Researcher: How does a binder cover greasy side chains when charged ones lie all around them? That is the problem at this largely helical site on the bacterial Death-on-curing protein.

The target sequence is: MQLLYFDVNHAVREHDFIIDKSGGRHGYKDLGLVESVLEHMTNDLYYPEIEDKAAFLCYSIIKNHSFTDGNKRSAIVLTSYFLEINGLGHCVSHFIREIENYAVYVAANFINQEVLHDIITSIIYEDDYTEELKIEIASALSNQLPMILDSEEEEQDDAF

The starting minibinder, 64 residues long, is: MSEPKTLFEIYEDLIEEVAERLEEEEEEEESEEVEELKEFYDRLKERASLLLDLIFGDGDKDDN

In silico complex, binder last:
């Protein structure tokens, strides 16, 4: 089945809606980056399945900083829209719940595109994460756990 | 041409349309189709609610 896509005008509309509702700073640092992501994700050679495209879209909007503000929220909303228009609206609630937490880790470079892809794949096709994915997430986060928990849990790091 | 609808606006429109259909079905006996429509309605409301929480949660600097 051929997938449906959207253009930069829609992406801007979604971003502006987010900022209008929540506050924050309007503005775009480089809309050419958004347009490039939306064009590139259509390439079935690099992104053969919908989960490949969704992961690339979500990851790229978070990392490229094309908007002055709201990049994580825009990434989540735009990816949710992509899922919805392609018949995967039933996944959107689960996607939002899960990705909100992982988007922070993507922005902080704890989670790369491959891990994000595996998370999104699990959301679309599986009820539970596989054991391999759970290990992959835990491994990606373990190097930063002391920094995340250092305020109250410094004493519990003595296992090092 | 008109501006594209945001995902939230799309959900609002769908919720309103489904709500109208459910009101029409109240005059008839409940059926499998009505039950499916109620479930769809509930899922749409959940999507819209989560989306709204996402949008407001990041932009508000209210005390935490």
């Amino acid at each position: 089945m051929q997938l449906l896509y959207f253009d930069v005008n829609h992406a801007v509309r979604e971003h502006d809606f987010i900022i209008d509702k929540s506050g924050g700073r309007h503005g775009y640092k480089d809309l050419g980056l958004v347009e490039s992501v939306l064009e590139h994700m259509t390439n079935d050679l690099y992104y053969p399945e919908i989960e490949d495209k969704a992961a690339f879209l979500c990851y790229s909007i978070i990392k490229n900083h094309s908007f002055t503000d709201g990049n994580k929220r825009s990434a989540i909303v735009l990816t949710s829209y992509f899922l919805e228009i392609n018949g995967l609206g039933h996944c959107v609630s689960h996607f939002i719940r899960e990705i909100e937490n992982y988007a922070v880790y993507v922005a902080a470079n704890f989670i790369n595109q491959e891990v994000l892809h595996d998370i999104i794949t699990s959301i679309i096709y599986e009820d539970d994460y596989t054991e391999e994915l759970k290990i992959e997430i835990a491994s990606a986060l373990s190097n930063q756990l002391p920094m995340i928990l250092d305020s109250e849990e410094e004493e519990q790091d003595d296992a090092f | 041409m008109s501006e594209p609808k945001t995902l939230f606006e799309i959900y609002e429109d769908l919720i309103e349309e489904v709500a109208e259909r459910l009101e029409e079905e109240e005059e008839e006996e409940e059926s499998e189709e009505v039950e499916e429509l109620k479930e769809f309605y509930d899922r749409l409301k959940e999507r819209a609610s989560l989306l709204l929480d996402l949008i407001f949660g990041d932009g508000d600097k209210d005390d935490n």

Modeller: Every structure and binding effect discussed here is computed, not measured. In the starting design, L7 on helix 1 rests against target S80, Y81 and E84, and F8 meets target F17. On helix 2, L50, L51, L54 and I55 cover a surface that includes target I18, I76, V77 and I96. Edits are always to the binder, and I'll mark target residues as such.

Researcher: What happens with K5->L + Y11->S + F56->N?

Modeller: Predicted affinity is far lower than for the starting design. K5, in the opening loop, only grazes the target, but Y11 on helix 1 hydrogen-bonds to target E84 and F56 on helix 2 leans on target K21. Replacing both rings with short polar groups may be the cost, though the variant has no reliable bound structure to confirm it.

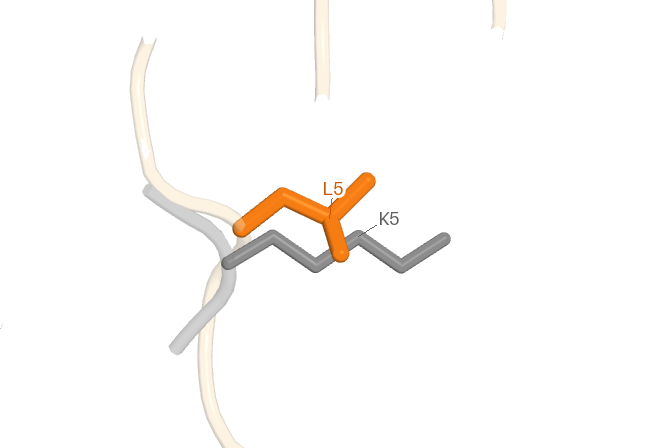
K5->L, with no target residue near enough to draw; close-ups show old side chains in gray, new ones in orange and target residues in blue. Throughout, dashed lines are the polar contacts of just the one model drawn; some don't hold up in repeat predictions, and the text doesn't count them.

Researcher: And L7->F + R47->E?

Modeller: This design is predicted to bind much more weakly than the start, and its placement is uncertain. R47 on helix 2 forms a salt bridge with target E84, so glutamate would probably turn attraction into repulsion. Phenylalanine may also crowd the space that L7 fills.

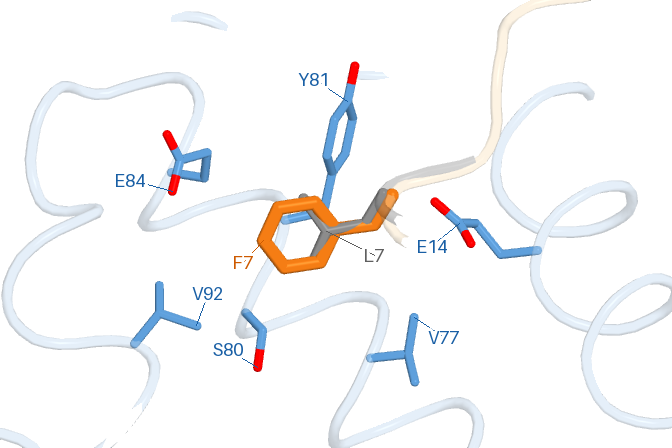
L7->F beside target E14, V77, S80, Y81, E84 and V92.

Researcher: What about L7->F + F8->I?

Modeller: Predicted affinity falls, again without a dependable structure. A rigid ring may fit poorly against target S80 and Y81, while isoleucine gives up the aromatic pairing of F8 with target F17. Either could be responsible.

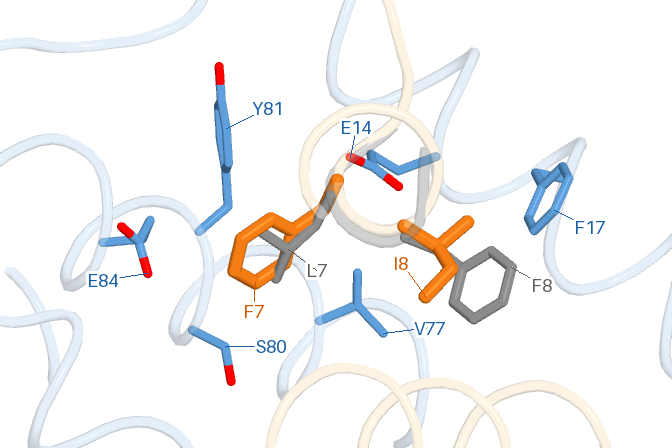
L7->F + F8->I, with target residues including F17, S80, Y81 and E84.

Researcher: On helix 2, how does L51->F + L54->A fare?

Modeller: It is expected to hurt badly. L51 normally touches target V77 and I96, and L54 lies against target R73, I76 and E100. Alanine could leave a hollow that the nearby phenylalanine cannot fill, but the new arrangement is unresolved.

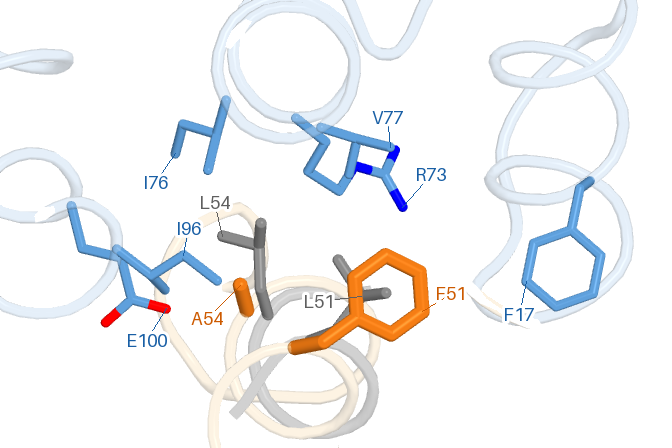
L51->F + L54->A among target F17, R73, I76, V77, I96 and E100.

Researcher: What does L50->A + D58->N do?

Modeller: Predicted affinity rises, making this the best design so far, and both edits carry forward. Alanine still meets target S93, I96 and R97, as leucine does. D53 replaces E46 as the salt-bridge partner of target R97, and L54 reaches target I96, although I10 leaves target Y81 and E46 leaves target S93. The smaller side chain may let helix 2 settle closer. Position 58 has no lasting contact either way, but its contribution isn't separated.

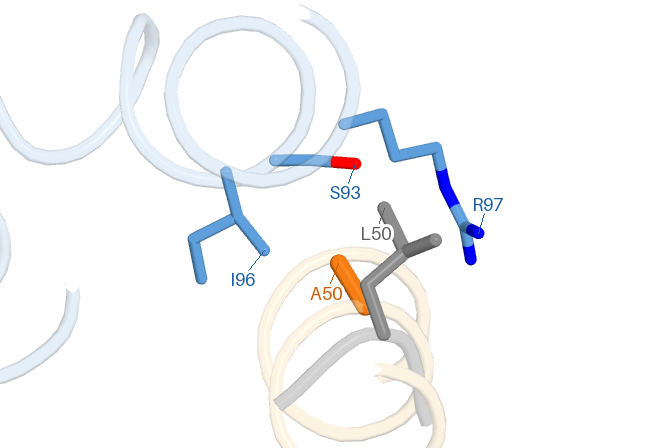
L50->A facing target S93, I96 and R97.

Researcher: From there, what about P4->K + A50->K + D53->N?

Modeller: Predicted affinity is lower. Neutral N53 loses the salt bridge to target R97, and K50 no longer touches that arginine, perhaps because both are positive. In the loop, position 4 trades contact with target H10 for a backbone hydrogen bond to target R13.

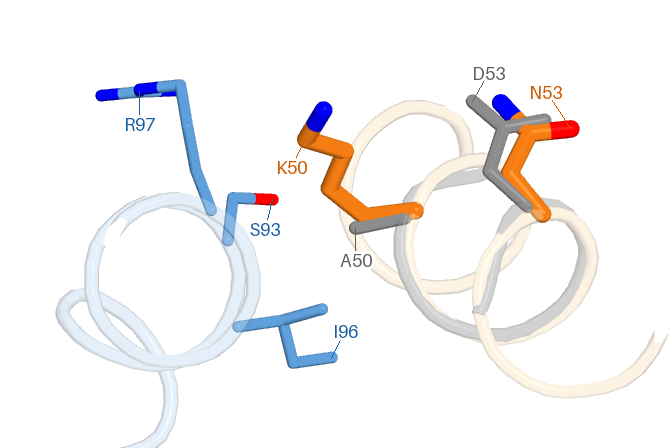
A50->K + D53->N near target S93, I96 and R97.

Researcher: And L54->P + I55->L?

Modeller: Predicted affinity falls steeply, with no trustworthy placement. Proline lacks the backbone NH that a helix needs, so it probably distorts this stretch. That would threaten both the packing of position 54 and its neighbour I55, which touches target F17, I18 and K21 and makes a backbone hydrogen bond to target R73.

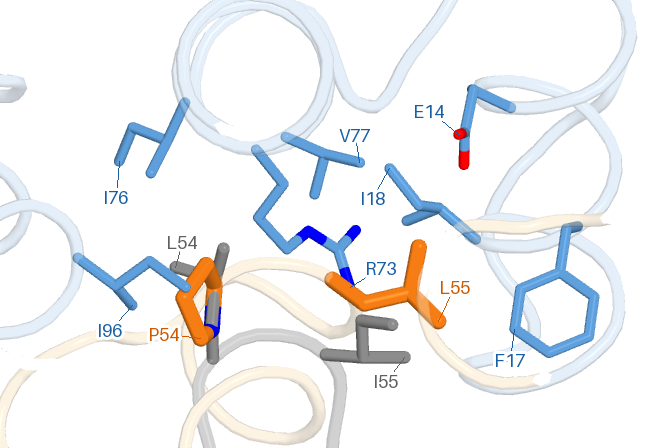
L54->P + I55->L laid onto the earlier design's pose, with target residues including F17, I18, R73 and I76.

Researcher: How about K5->H + R43->Q?

Modeller: This design is predicted to bind more tightly and becomes the best design so far. R43 on helix 2 has no stable partner at this stage, whereas Q43 rests on target H90. H5 merely brushes target H10 and E14, like the lysine, and now target Y81 too. The glutamine contact is a plausible reason, but the edits come together, and both are kept.

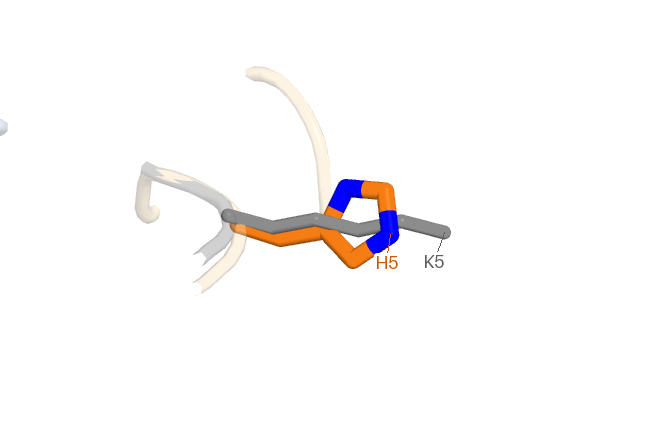
K5->H, with no target residue close enough to show.

Researcher: What comes of S49->R + D62->E?

Modeller: Predicted affinity is essentially unchanged, so neither is kept. S49 hydrogen-bonds to target R97, and D62 in the tail touches target K72. Their replacements only skim those partners, which suggests that neither contact is decisive.

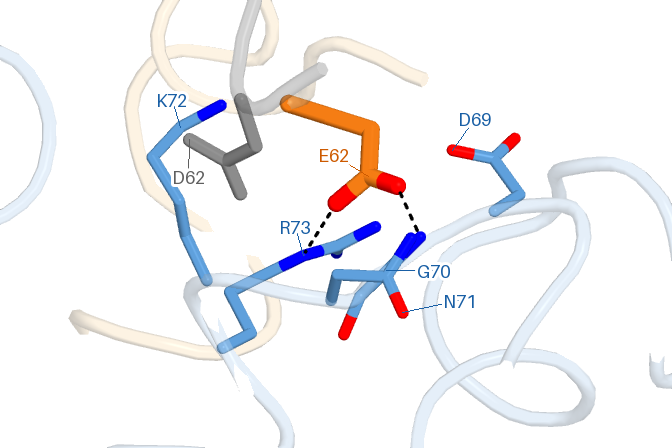
D62->E beside target D69, G70, N71, K72 and R73.

Researcher: And E3->W + L7->A?

Modeller: The pair is expected to hurt. Tryptophan gives up the salt bridge from E3 to target R13 and finds no lasting substitute. A7 retains the backbone hydrogen bond to target E14, which needs no particular side chain, but its methyl group falls short of target S80, Y81 and E84.

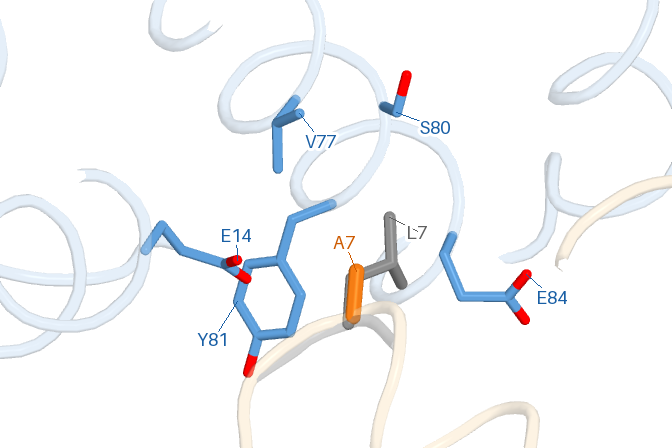
L7->A with target E14, V77, S80, Y81 and E84.

Researcher: What about L51->W + F56->Q + D62->Q?

Modeller: Predicted affinity stays about level, and the best design so far stands. W51 keeps target V77 and exchanges target I96 for target F17 and K21, while I55 shifts off target F17 and onto target S22 and R73. Q56 and Q62 let go of target K21 and K72, respectively. The broad indole ring may offset those losses.

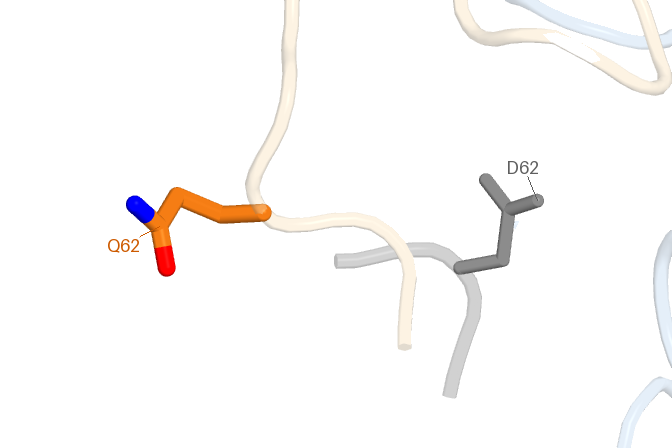
D62->Q, with the old binder laid onto the new pose and no target residue near enough to draw.

Researcher: How does E3->P + L54->R + I55->V compare?

Modeller: It is predicted to bind about as tightly, and isn't carried forward. P3 loses the salt bridge to target R13. R54 forms one with target E100 and still touches target I96, though it sits near the positive target R97. V55 lies against target I18, R73 and V77, while F56 picks up target F17 and I18. Gains and losses seem to cancel.

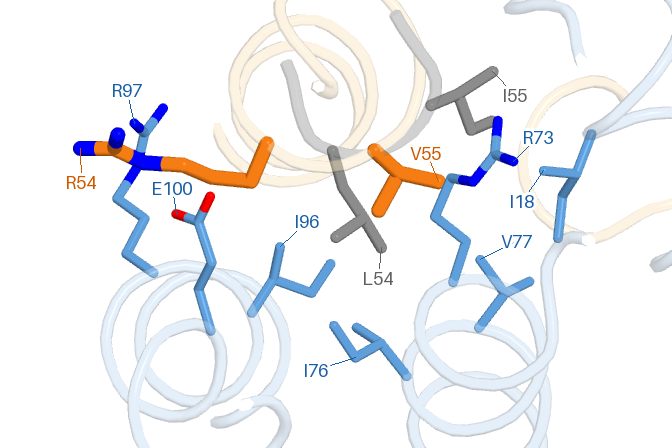
L54->R + I55->V, with target residues including I18, R73, I96, R97 and E100.

Researcher: And P4->V + L7->F?

Modeller: Predicted affinity is much lower, and no clear bound structure emerges. Valine replaces a proline that touches target H10 and may stiffen the loop. All three designs containing F7 fare poorly, suggesting that the surface around target Y81 suits leucine better, although that edit never appears alone.

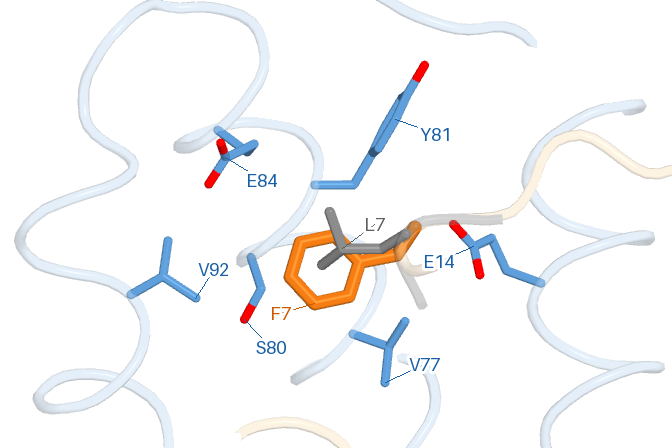
L7->F against target E14, V77, S80, Y81, E84 and V92.

Researcher: What does T6->S + F8->L give?

Modeller: A design predicted to bind more weakly. T6 touches target R13, E14 and F17, but serine, a methyl group smaller, keeps only the last. L8 still meets target F17, while I55 loses it. Thinner packing around that ring is a reasonable explanation.

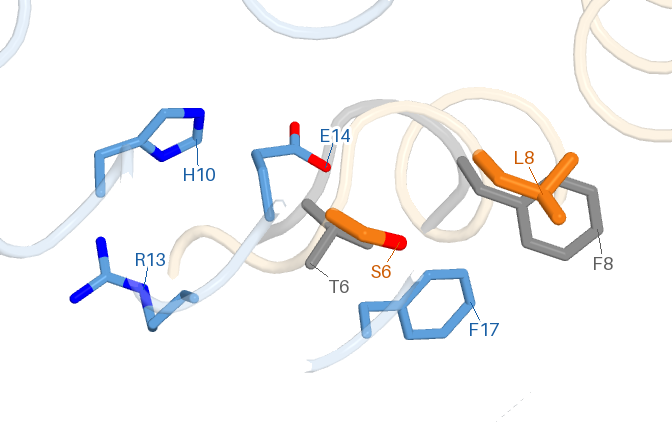
T6->S + F8->L beside target H10, R13, E14 and F17.

Researcher: How about A50->E + D62->E?

Modeller: Predicted affinity falls, even though E50 gains a salt bridge to target R97. S49 loses its hydrogen bond to that arginine, Q43 leaves target H90, Y11 leaves target V92, and E62 releases target K72. Designs with leucine, lysine or glutamate at position 50 all trail their alanine counterparts, so small size may matter more than charge there.

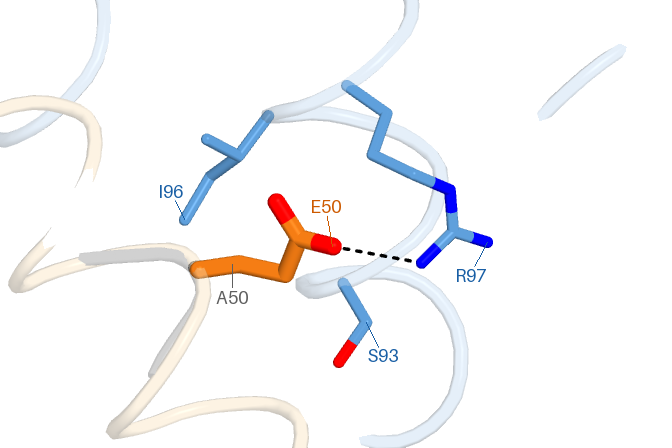
A50->E facing target S93, I96 and R97.

Researcher: What happens with H5->P + T6->I + R47->N?

Modeller: Predicted affinity is higher, and all three edits join the best design so far. N47 gives up the salt bridge to target E84, but hydrogen-bonds to the backbone of target S93 as well as G89. I6 offers more hydrocarbon to target R13, E14 and F17, and P5, hardly in contact, may steady the loop. E9 gains a salt bridge to target R13 and Q43 a hydrogen bond to target S93, while Y11 loses target V92 and L51 loses target I96. No single edit can take the credit.

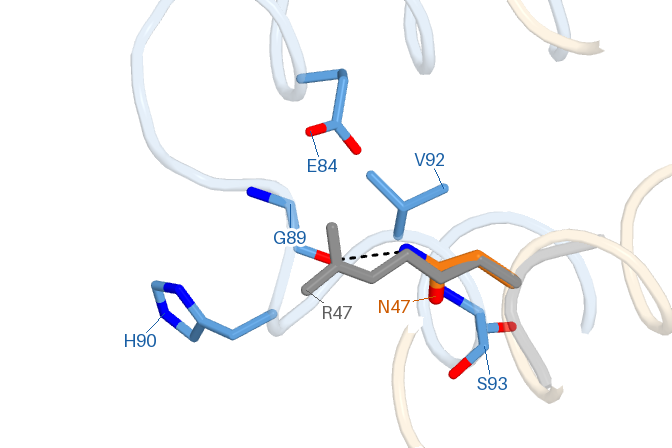
R47->N with target E84, G89, H90, V92 and S93.

Researcher: From that design, what about F8->L + L37->A?

Modeller: Predicted affinity falls sharply, leaving the binder's position uncertain. The aromatic partner of target F17 is again removed. L37 on helix 2 has no regular contact with the target, so any effect there might come through the binder's own fold.

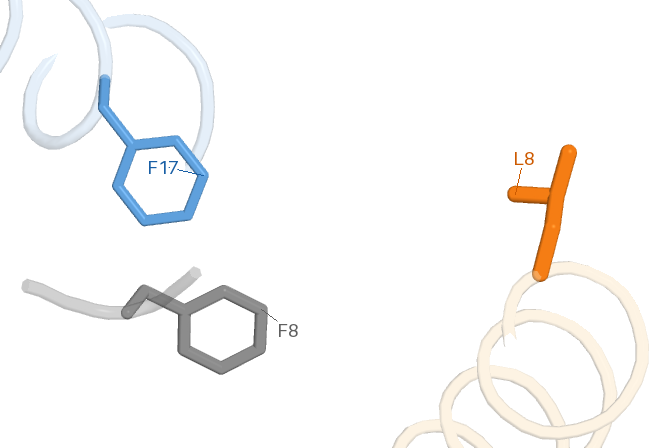
F8->L laid onto the earlier design's pose, beside target F17.

Researcher: And I10->T + Q43->D?

Modeller: These are expected to hurt greatly. I10 on helix 1 rests on target Y81, and threonine is smaller and more polar. Aspartate is charged and may be too short to reach target H90 and S93 as Q43 does. Without a credible structure, both explanations remain guesses.

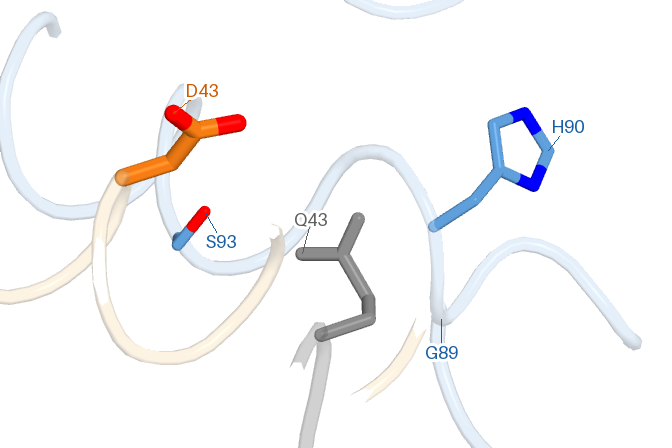
Q43->D laid onto the earlier design's pose, near target G89, H90 and S93.

Researcher: Which design is best overall?

Modeller: The one carrying K5->P + T6->I + R43->Q + R47->N + L50->A + D58->N. It is predicted to bind far more tightly than the start, with a confidently modelled interface.

Its sequence is: MSEPPILFEIYEDLIEEVAERLEEEEEEEESEEVEELKEFYDQLKENASALLDLIFGNGDKDDN

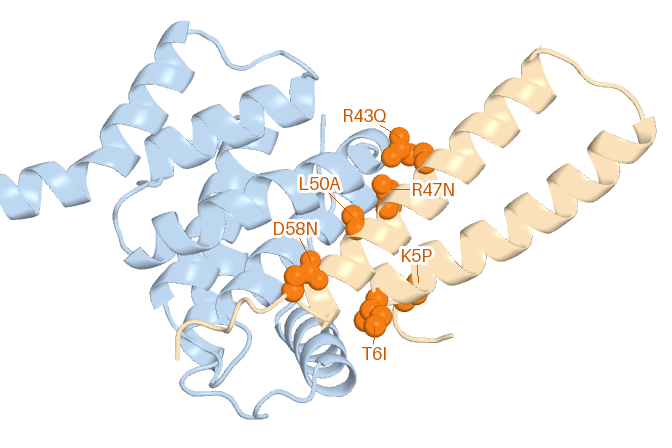
The whole final complex, with the target pale blue, the binder pale orange and side chains that differ from the start as orange spheres.

Researcher: So what does this target want from a binder?

Modeller: The predictions favor two hydrophobic patches edged with polar contacts, though every inference rests on combined edits. In the first, isoleucine at 6 and phenylalanine at 8 meet target F17, while leucine at 7 and isoleucine at 10 meet target Y81. In the second, they favor a small residue at 50, hydrophobic ones at 51 and 55, and a long one at 54. Tryptophan at 51, arginine at 54 and valine at 55 appear tolerated.

Around the edge, they favor neutral amides at 43 and 47 near target G89, H90 and S93, tyrosine at 11 for target E84, and acids facing target R13 and R97. They argue against phenylalanine or alanine at 7, losing the ring at 8, long side chains at 50, alanine or proline at 54, and acids at 43 or 47.